The target was a bacterial protein containing a DUF4391 domain. Its binding site spanned strands, helices and loops, and mixed hydrophobic side chains with polar and charged ones.

Target sequence: MAVKTFNLPQKAFVNKFIPKSKFFEKAKVNSKIQQEFTDAIVRITWAYKLAENTINISGTDSMEELQIFNMQLKQKEIPKNVLKVIDKAIPSAILYTFEFENNFAYGITTKENAEQRYFFSDWNKELNFDFTGNTIEHIYQKIIKLFIQDKAGITIKNESFETILEKERQLANLEREIASLQNKIRTEKQFNKQVAYNKILRNKLKEKEFLKK

Starting binder, a helical miniprotein of 94 residues: VDWYALRESLTPEQRRALRRYMRQVYRQMMQSYRDSLREIREAMREARRMGRQGKRKDAREEMRDLRLQRRNVKQERREVVRAYREISRILFGD

The two are predicted to dock like this:
């Protein structure tokens, strides 16, 4: 089983095993969450540390470091509750790499005022991360944009990071509405209701394409 | 990587620089394994304490996982040692 490697300076390489119990102490986890770690995780490795002293790129007050954690899993399923515990226990941003047998995926979270949002790649889809930039936060934002472009199909323009996040949120909500309407149409027996749902769906599909332009 | 082809392309100065670099990387990896084994030992002590405090099933399960990971870390270390020795022999005659 090979750990994903990145083209980073040697100083950034850490390769340190992290016991699951380190997170239990920091995050005040109950026994249910501890069981989720045991059921989902084979091994957690701190693979890389991206900081001024490891890649010669400045931090900002809001983001001094970016960590890369490798997560060897017991199933082909990303354990989101486990990630929430890890992110709560670790103050810096984390880029996750996931492995299950010969399958791989990636994950990262955004920092927002009230709620964290997670972005995950599809299994076995390569992403080409660019670990260059003016600041660690800039690198982090480029990584988030890459996840958004890959998953949502949004064309990335010279827009602010906040605008791109808002477009992604709107698109995700719209996709849920479309899926709900498609289900209603599939199961609806009354012709007049099918016509009404299809009109709404057609308008939602047009809105979706406008957001993707 | 074709280590034999790489050997043929090296000047004496390049060979000395590569030897120093590989030794530095190897020492860093060995330190990472020592640190990992120390963390595992600490976690094992915590698991035993949990068992003495009445959580015997949880402690037994954690201890089993830690023993597996200790074995895996030691196996990885042996593989790195073996690879380092073989590559050093090919490139530098060590």

All structures and binding outcomes described here were computed, and none was measured. Each candidate was made from, and compared with, the best design so far, called the parent sequence.

## Candidate 1: positions 32 and 61

Binder Ser32, in helix 2, was changed to Asn, and Glu61, in helix 3, to Tyr. Their original contacts were unknown because the starting binder could not be placed reliably on the target. Following these substitutions, the complex was predicted to be less stable, and neither was kept. Placement remained uncertain, leaving no structural explanation.

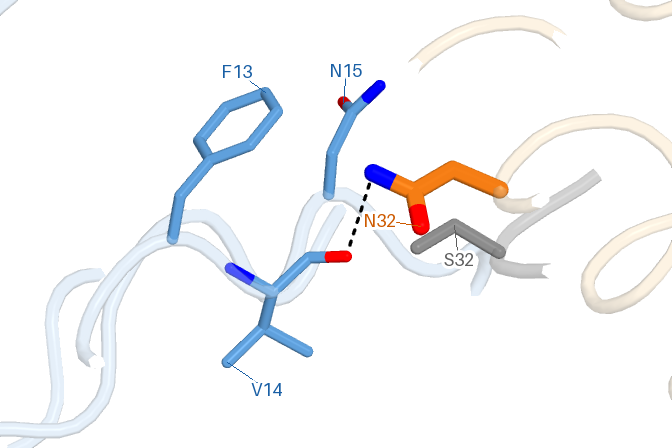
Binder Ser32 to Asn near target Phe13, Val14 and Asn15, with the old side chain gray, the new one orange and target residues blue. Only one of the repeated predictions is pictured each time, with dashes for its possible hydrogen bonds; the description keeps to bonds found in a majority of the models.

## Candidate 2: positions 40 and 65

Binder Ile40 in helix 2 became Leu, and Asp65 in helix 3 became Ser, again with no known original contacts. Predicted binding was worse than that of the parent sequence, which was retained. This candidate also lacked a dependable model to interpret.

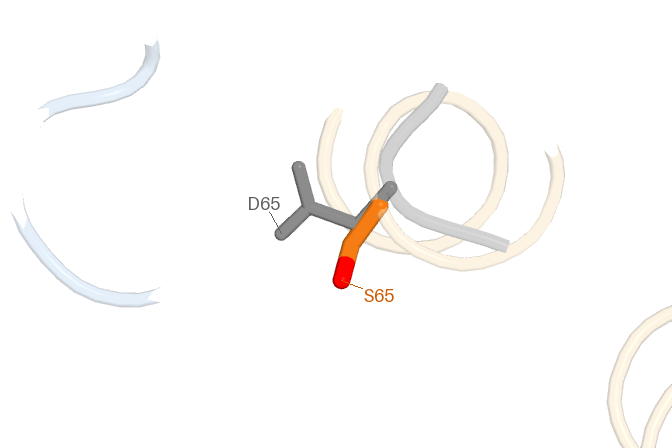
Binder Asp65 to Ser, with the old binder superimposed on the new pose and no target residue near enough to draw.

## Candidate 3: position 69

Binder Gln69, a helix 3 residue with undetermined contacts, was changed to Val. Relative to the parent sequence, this made the modelled interaction far stronger, and Val69 was carried forward. The binder now took a defined position, with Val69 against target Phe17, Val42 and Arg43. A compact hydrocarbon probably suited this largely nonpolar patch better than an amide, which is costly to bury without hydrogen-bond partners.

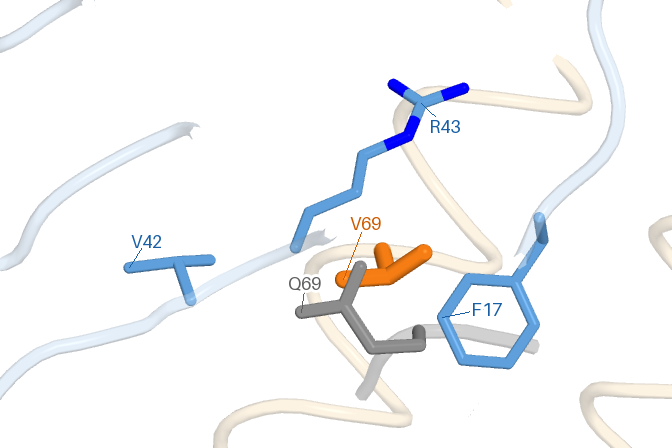
Binder Gln69 to Val beside target Phe17, Val42 and Arg43.

## Candidate 4: positions 36 and 61

Binder Ser36 to Leu was combined with Glu61 to Trp. Ser36, in helix 2, had hydrogen-bonded to the backbone of target Asn15 and Phe17, while Glu61 had touched target Thr38 and paired with Lys74. The predicted complex was about equally stable, and the pair was not adopted.

In a shifted pose, Leu36 lay against target Phe17 and Arg43, and Trp61 against Lys20, Phe24 and Gln34. New packing may have offset the lost polar bonds.

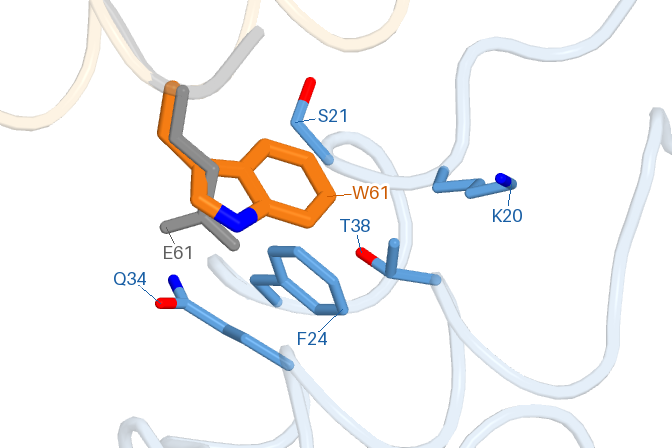
Binder Glu61 to Trp near target Lys20, Phe24, Gln34 and Thr38, with the old binder superimposed on the new pose.

## Candidate 5: position 61

Binder Glu61, which lay near target Asp39 as well as Thr38 and Lys74, was changed to Gln. Computed binding was on par with that of the parent sequence, so Glu61 stayed. Gln61 still touched Thr38. Removing the charge removed both attraction to Lys74 and repulsion from Asp39, effects that plausibly cancelled.

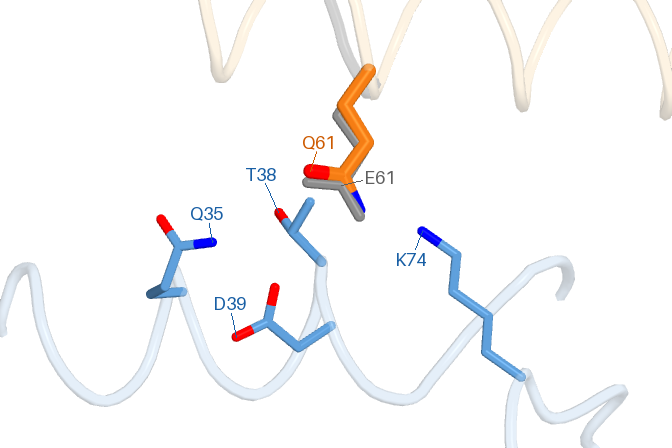
Binder Glu61 to Gln among target Gln35, Thr38, Asp39 and Lys74.

## Candidate 6: positions 62 and 76

Binder Glu62 and Glu76 in helix 3, which formed salt bridges with target Lys20 and Arg43 respectively, both became Phe. This made the predicted interaction far weaker, and the candidate was discarded. It could not be positioned with confidence. Losing two charge pairs was a likely cause, although their separate contributions were unresolved.

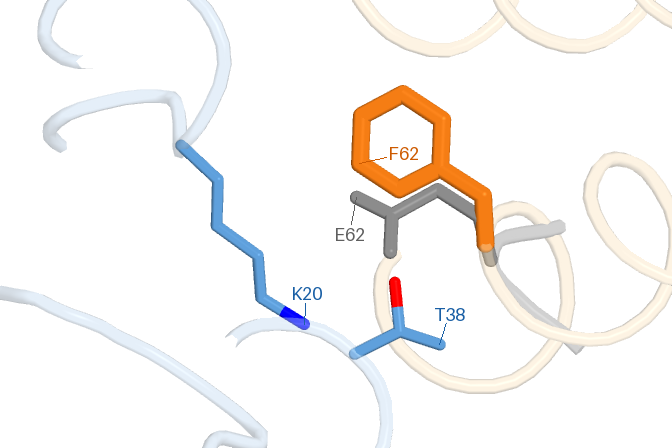
Binder Glu62 to Phe near target Lys20 and Thr38, with the candidate superimposed on the earlier pose.

## Candidate 7: position 65

Binder Asp65, which bridged target Lys20 and Lys74, was changed to Tyr. The modelled complex was far less stable, so Asp65 remained. Tyr65 rested against Lys20 and hydrogen-bonded to the backbone of target Val42, while binder Glu61 lost contact with target Thr38. A bulky neutral ring apparently could not replace a carboxylate serving two lysines.

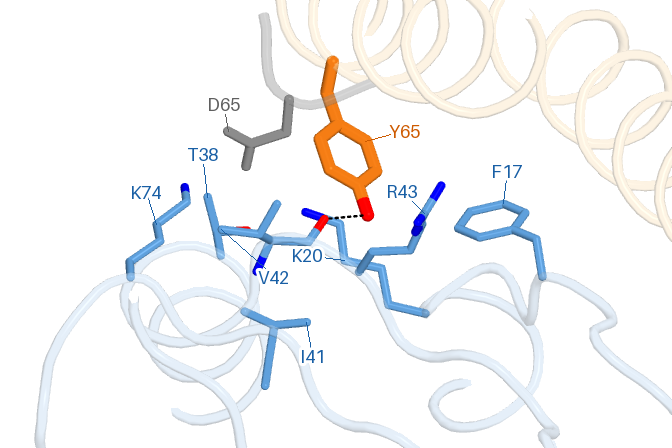
Binder Asp65 to Tyr with target residues including Lys20, Val42 and Lys74.

## Candidate 8: position 36

Binder Ser36, bonded to the backbone of target Asn15 and Phe17, became Gln. Predicted binding was much worse than that of the parent sequence, and Ser36 was kept. Gln36 bonded to the Asn15 backbone and to target Arg43, and touched Phe17, but the bond to the Phe17 backbone was gone. Leucine had been tolerated here alongside Trp61, so size alone was an unlikely explanation. The longer polar chain may have compensated poorly for the lost bond.

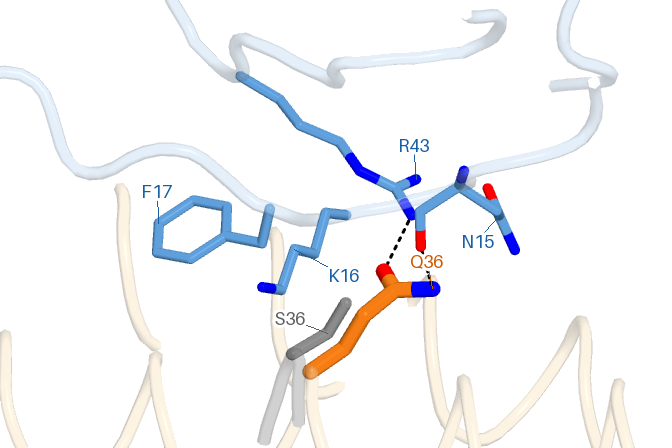
Binder Ser36 to Gln beside target Asn15, Lys16, Phe17 and Arg43.

## Candidate 9: position 43

Binder Ala43 in helix 2, which only grazed target Phe17 and Pro19, was changed to Gly. The substitution made the computed interaction stronger, and it joined Val69 in the parent sequence.

Gly43 scarcely reached Pro19, but binder Glu39 gained packing against target Lys16 and Pro19 and took over the Lys16 salt bridge from binder Asp35. Glycine usually destabilizes helices, but here removing a methyl group may have let the neighboring turn settle closer.

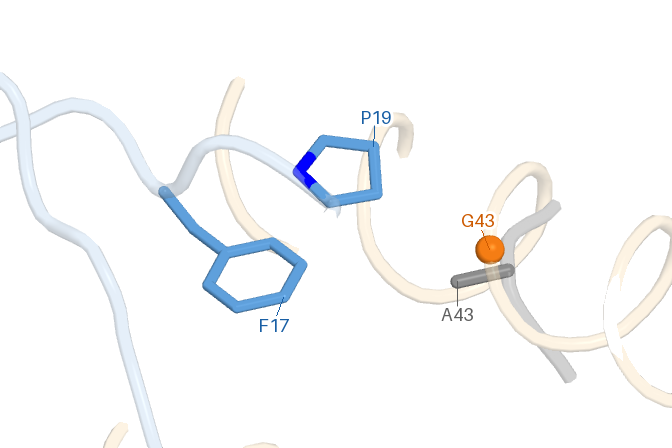
Binder Ala43 to Gly near target Phe17 and Pro19.

## Candidate 10: positions 32 and 42

In binder helix 2, Ser32 to Ile accompanied Glu42 to Tyr. Ser32 had hydrogen-bonded to target Asn15, and Glu42 had paired with target Lys22. The complex was predicted to be less stable, and both substitutions were dropped. Ile32 contacted target Phe13 and Asn15, Tyr42 contacted Pro19 and Lys22, and binder Ser36 lost its bond to Asn15. The added packing seemingly did not repay the polar losses.

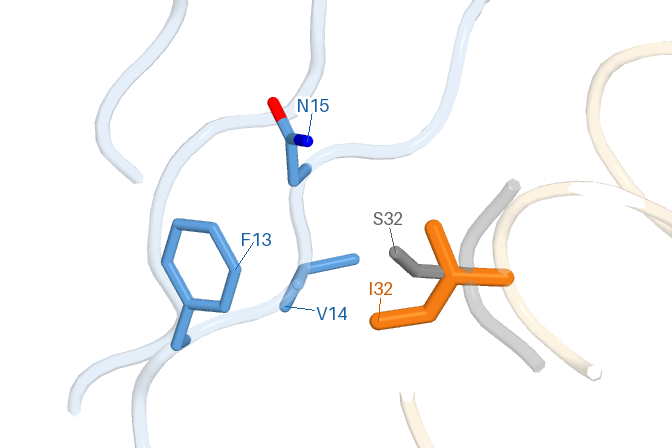
Binder Ser32 to Ile beside target Phe13, Val14 and Asn15.

## Candidate 11: position 61

Binder Glu61, resting on target Thr38 near Asp39 and Lys74, became Arg. Modelled binding was on par with that of the parent sequence, which stood unchanged. Arg61 still touched Thr38 and now paired with Asp39, but brought positive charge near Lys74. Charge reversal probably just exchanged the attractive and repulsive partners.

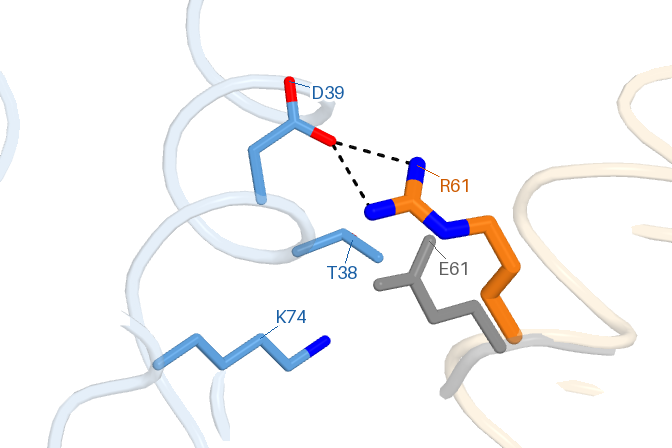
Binder Glu61 to Arg with target Thr38, Asp39 and Lys74.

## Candidate 12: positions 36 and 39

Binder Ser36 to Leu was combined with Glu39 to Val. Ser36 had bonded to the backbone of target Asn15 and Phe17. Glu39 had touched target Phe17 and Pro19 and formed salt bridges with Lys16 and Lys22. The substitutions made the predicted interaction far weaker and were rejected. No reliable placement emerged. The earlier tolerance of Leu36 cast suspicion on Val39, though that comparison involved a different sequence background.

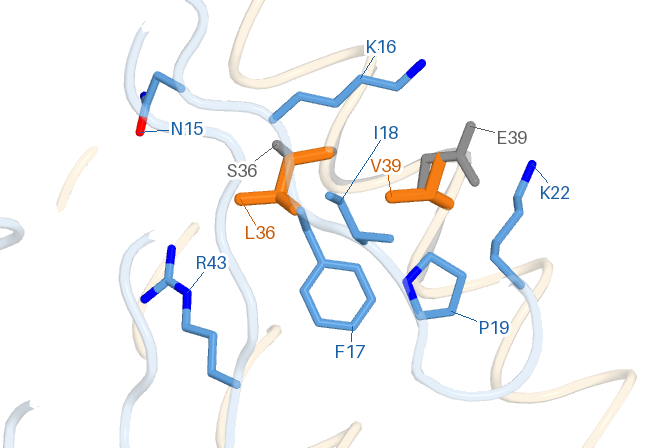
Binder Ser36 to Leu and Glu39 to Val near target Asn15, Lys16, Phe17 and Lys22, with the candidate superimposed on the earlier pose.

## Candidate 13: positions 58 and 72

In binder helix 3, Asp58 became Asn and Asn72 became Gln. Asp58 had only brushed target Gln35 and Thr38, and Asn72 had hardly reached target Arg43. The computed complex was more stable, and both substitutions entered the parent sequence.

Asn58 hydrogen-bonded to Thr38, and binder Gln72 to Arg43 and the target's own Gln72. Binder Glu61 and Glu62 also gained bonds to Gln35 and Thr38 respectively. This wider network probably explained the gain, which could not be assigned to either substitution alone.

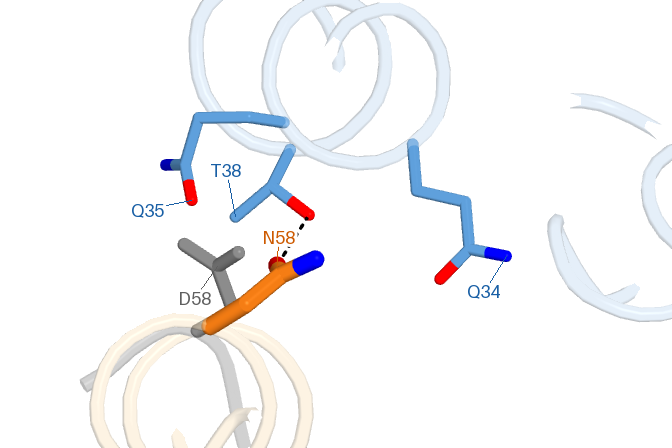
Binder Asp58 to Asn beside target Gln34, Gln35 and Thr38.

## Candidate 14: position 58

Binder Asn58, hydrogen-bonded to target Thr38, was lengthened to Gln. Predicted binding roughly matched that of the parent sequence, so Asn58 stayed. Gln58 preserved the bond, added one to the backbone of target Gln34, and leaned on Gln35 and Thr38. The cost of ordering a more flexible chain may have absorbed any benefit.

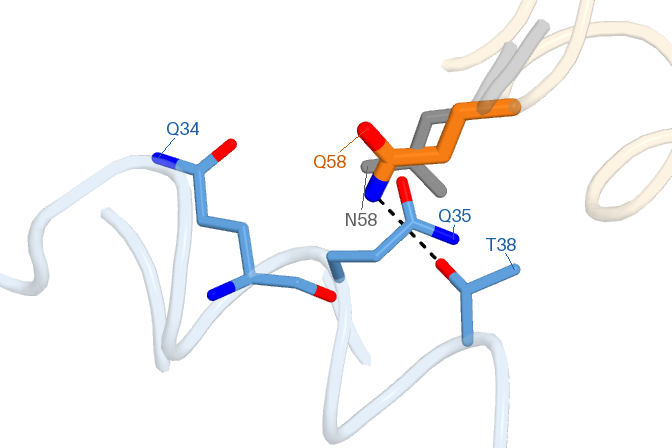
Binder Asn58 to Gln beside target Gln34, Gln35 and Thr38.

## Candidate 15: positions 50 and 65

Binder Met50 to Gln accompanied Asp65 to Glu. Met50, in helix 2, had lain against target Phe24, and Asp65 had bridged target Lys20 and Lys74. The pair made the modelled interaction far weaker and was not kept.

Glu65 maintained both salt bridges, but Gln50 found no consistent partner, and binder helix 2 lost contacts with target Asn15, Ser21 and Lys22. Losing a hydrophobic anchor may have loosened that helix, although the longer Glu65 could also have contributed.

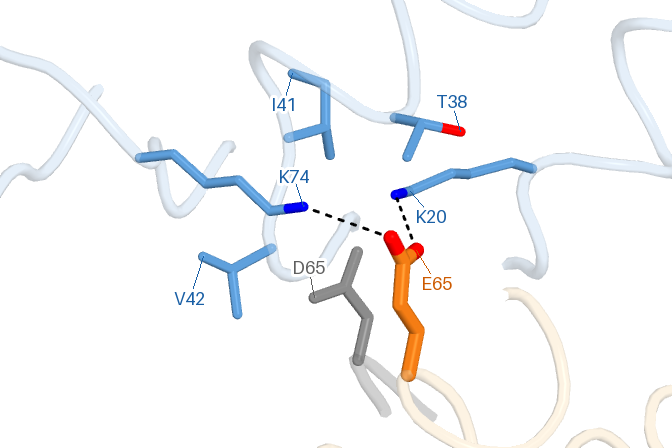
Binder Asp65 to Glu with target Lys20, Thr38, Ile41, Val42 and Lys74.

## What the predictions favored

The best design overall was candidate 13: VDWYALRESLTPEQRRALRRYMRQVYRQMMQSYRDSLREIREGMREARRMGRQGKRKNAREEMRDLRLVRRQVKQERREVVRAYREISRILFGD

It carried Ala43 to Gly, Asp58 to Asn, Gln69 to Val and Asn72 to Gln. Its interface was confidently modelled, and its predicted binding was far better than that of the starting binder.

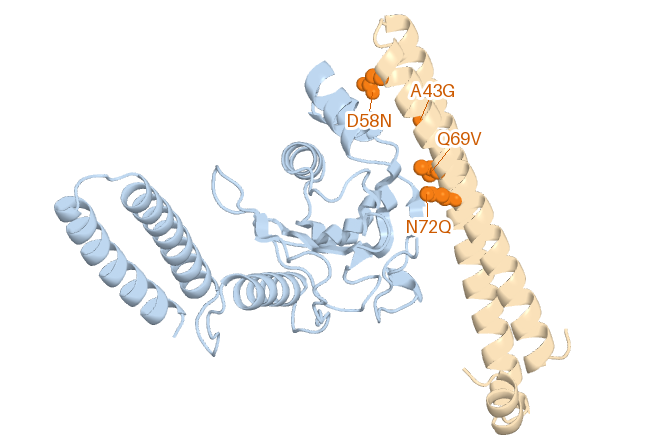
The final complex, with the target pale blue, the binder pale orange and side chains differing from the start shown as orange spheres.

The predictions favored two helices meeting the target around a hydrophobic center. Compact, nonpolar Val69 joined binder Ile40 and Leu66 on target Phe17, while binder Met50 covered target Phe24. Around them, binder acids matched target bases: Glu39 with Lys16 and Lys22, Glu42 with Lys22, Glu62 with Lys20, Asp65 with Lys20 and Lys74, and Glu76 with Arg43.

Small residues were favored at binder positions 36 and 43, and possibly 32, as was the pair of hydrogen-bonding amides at 58 and 72. Position 61, facing mixed charges, accepted acidic, neutral or basic side chains. The predictions disfavored glutamine at 36 or 69, and candidates that gave up the salt bridges of positions 39, 42, 62, 65 or 76 for aromatic or aliphatic side chains.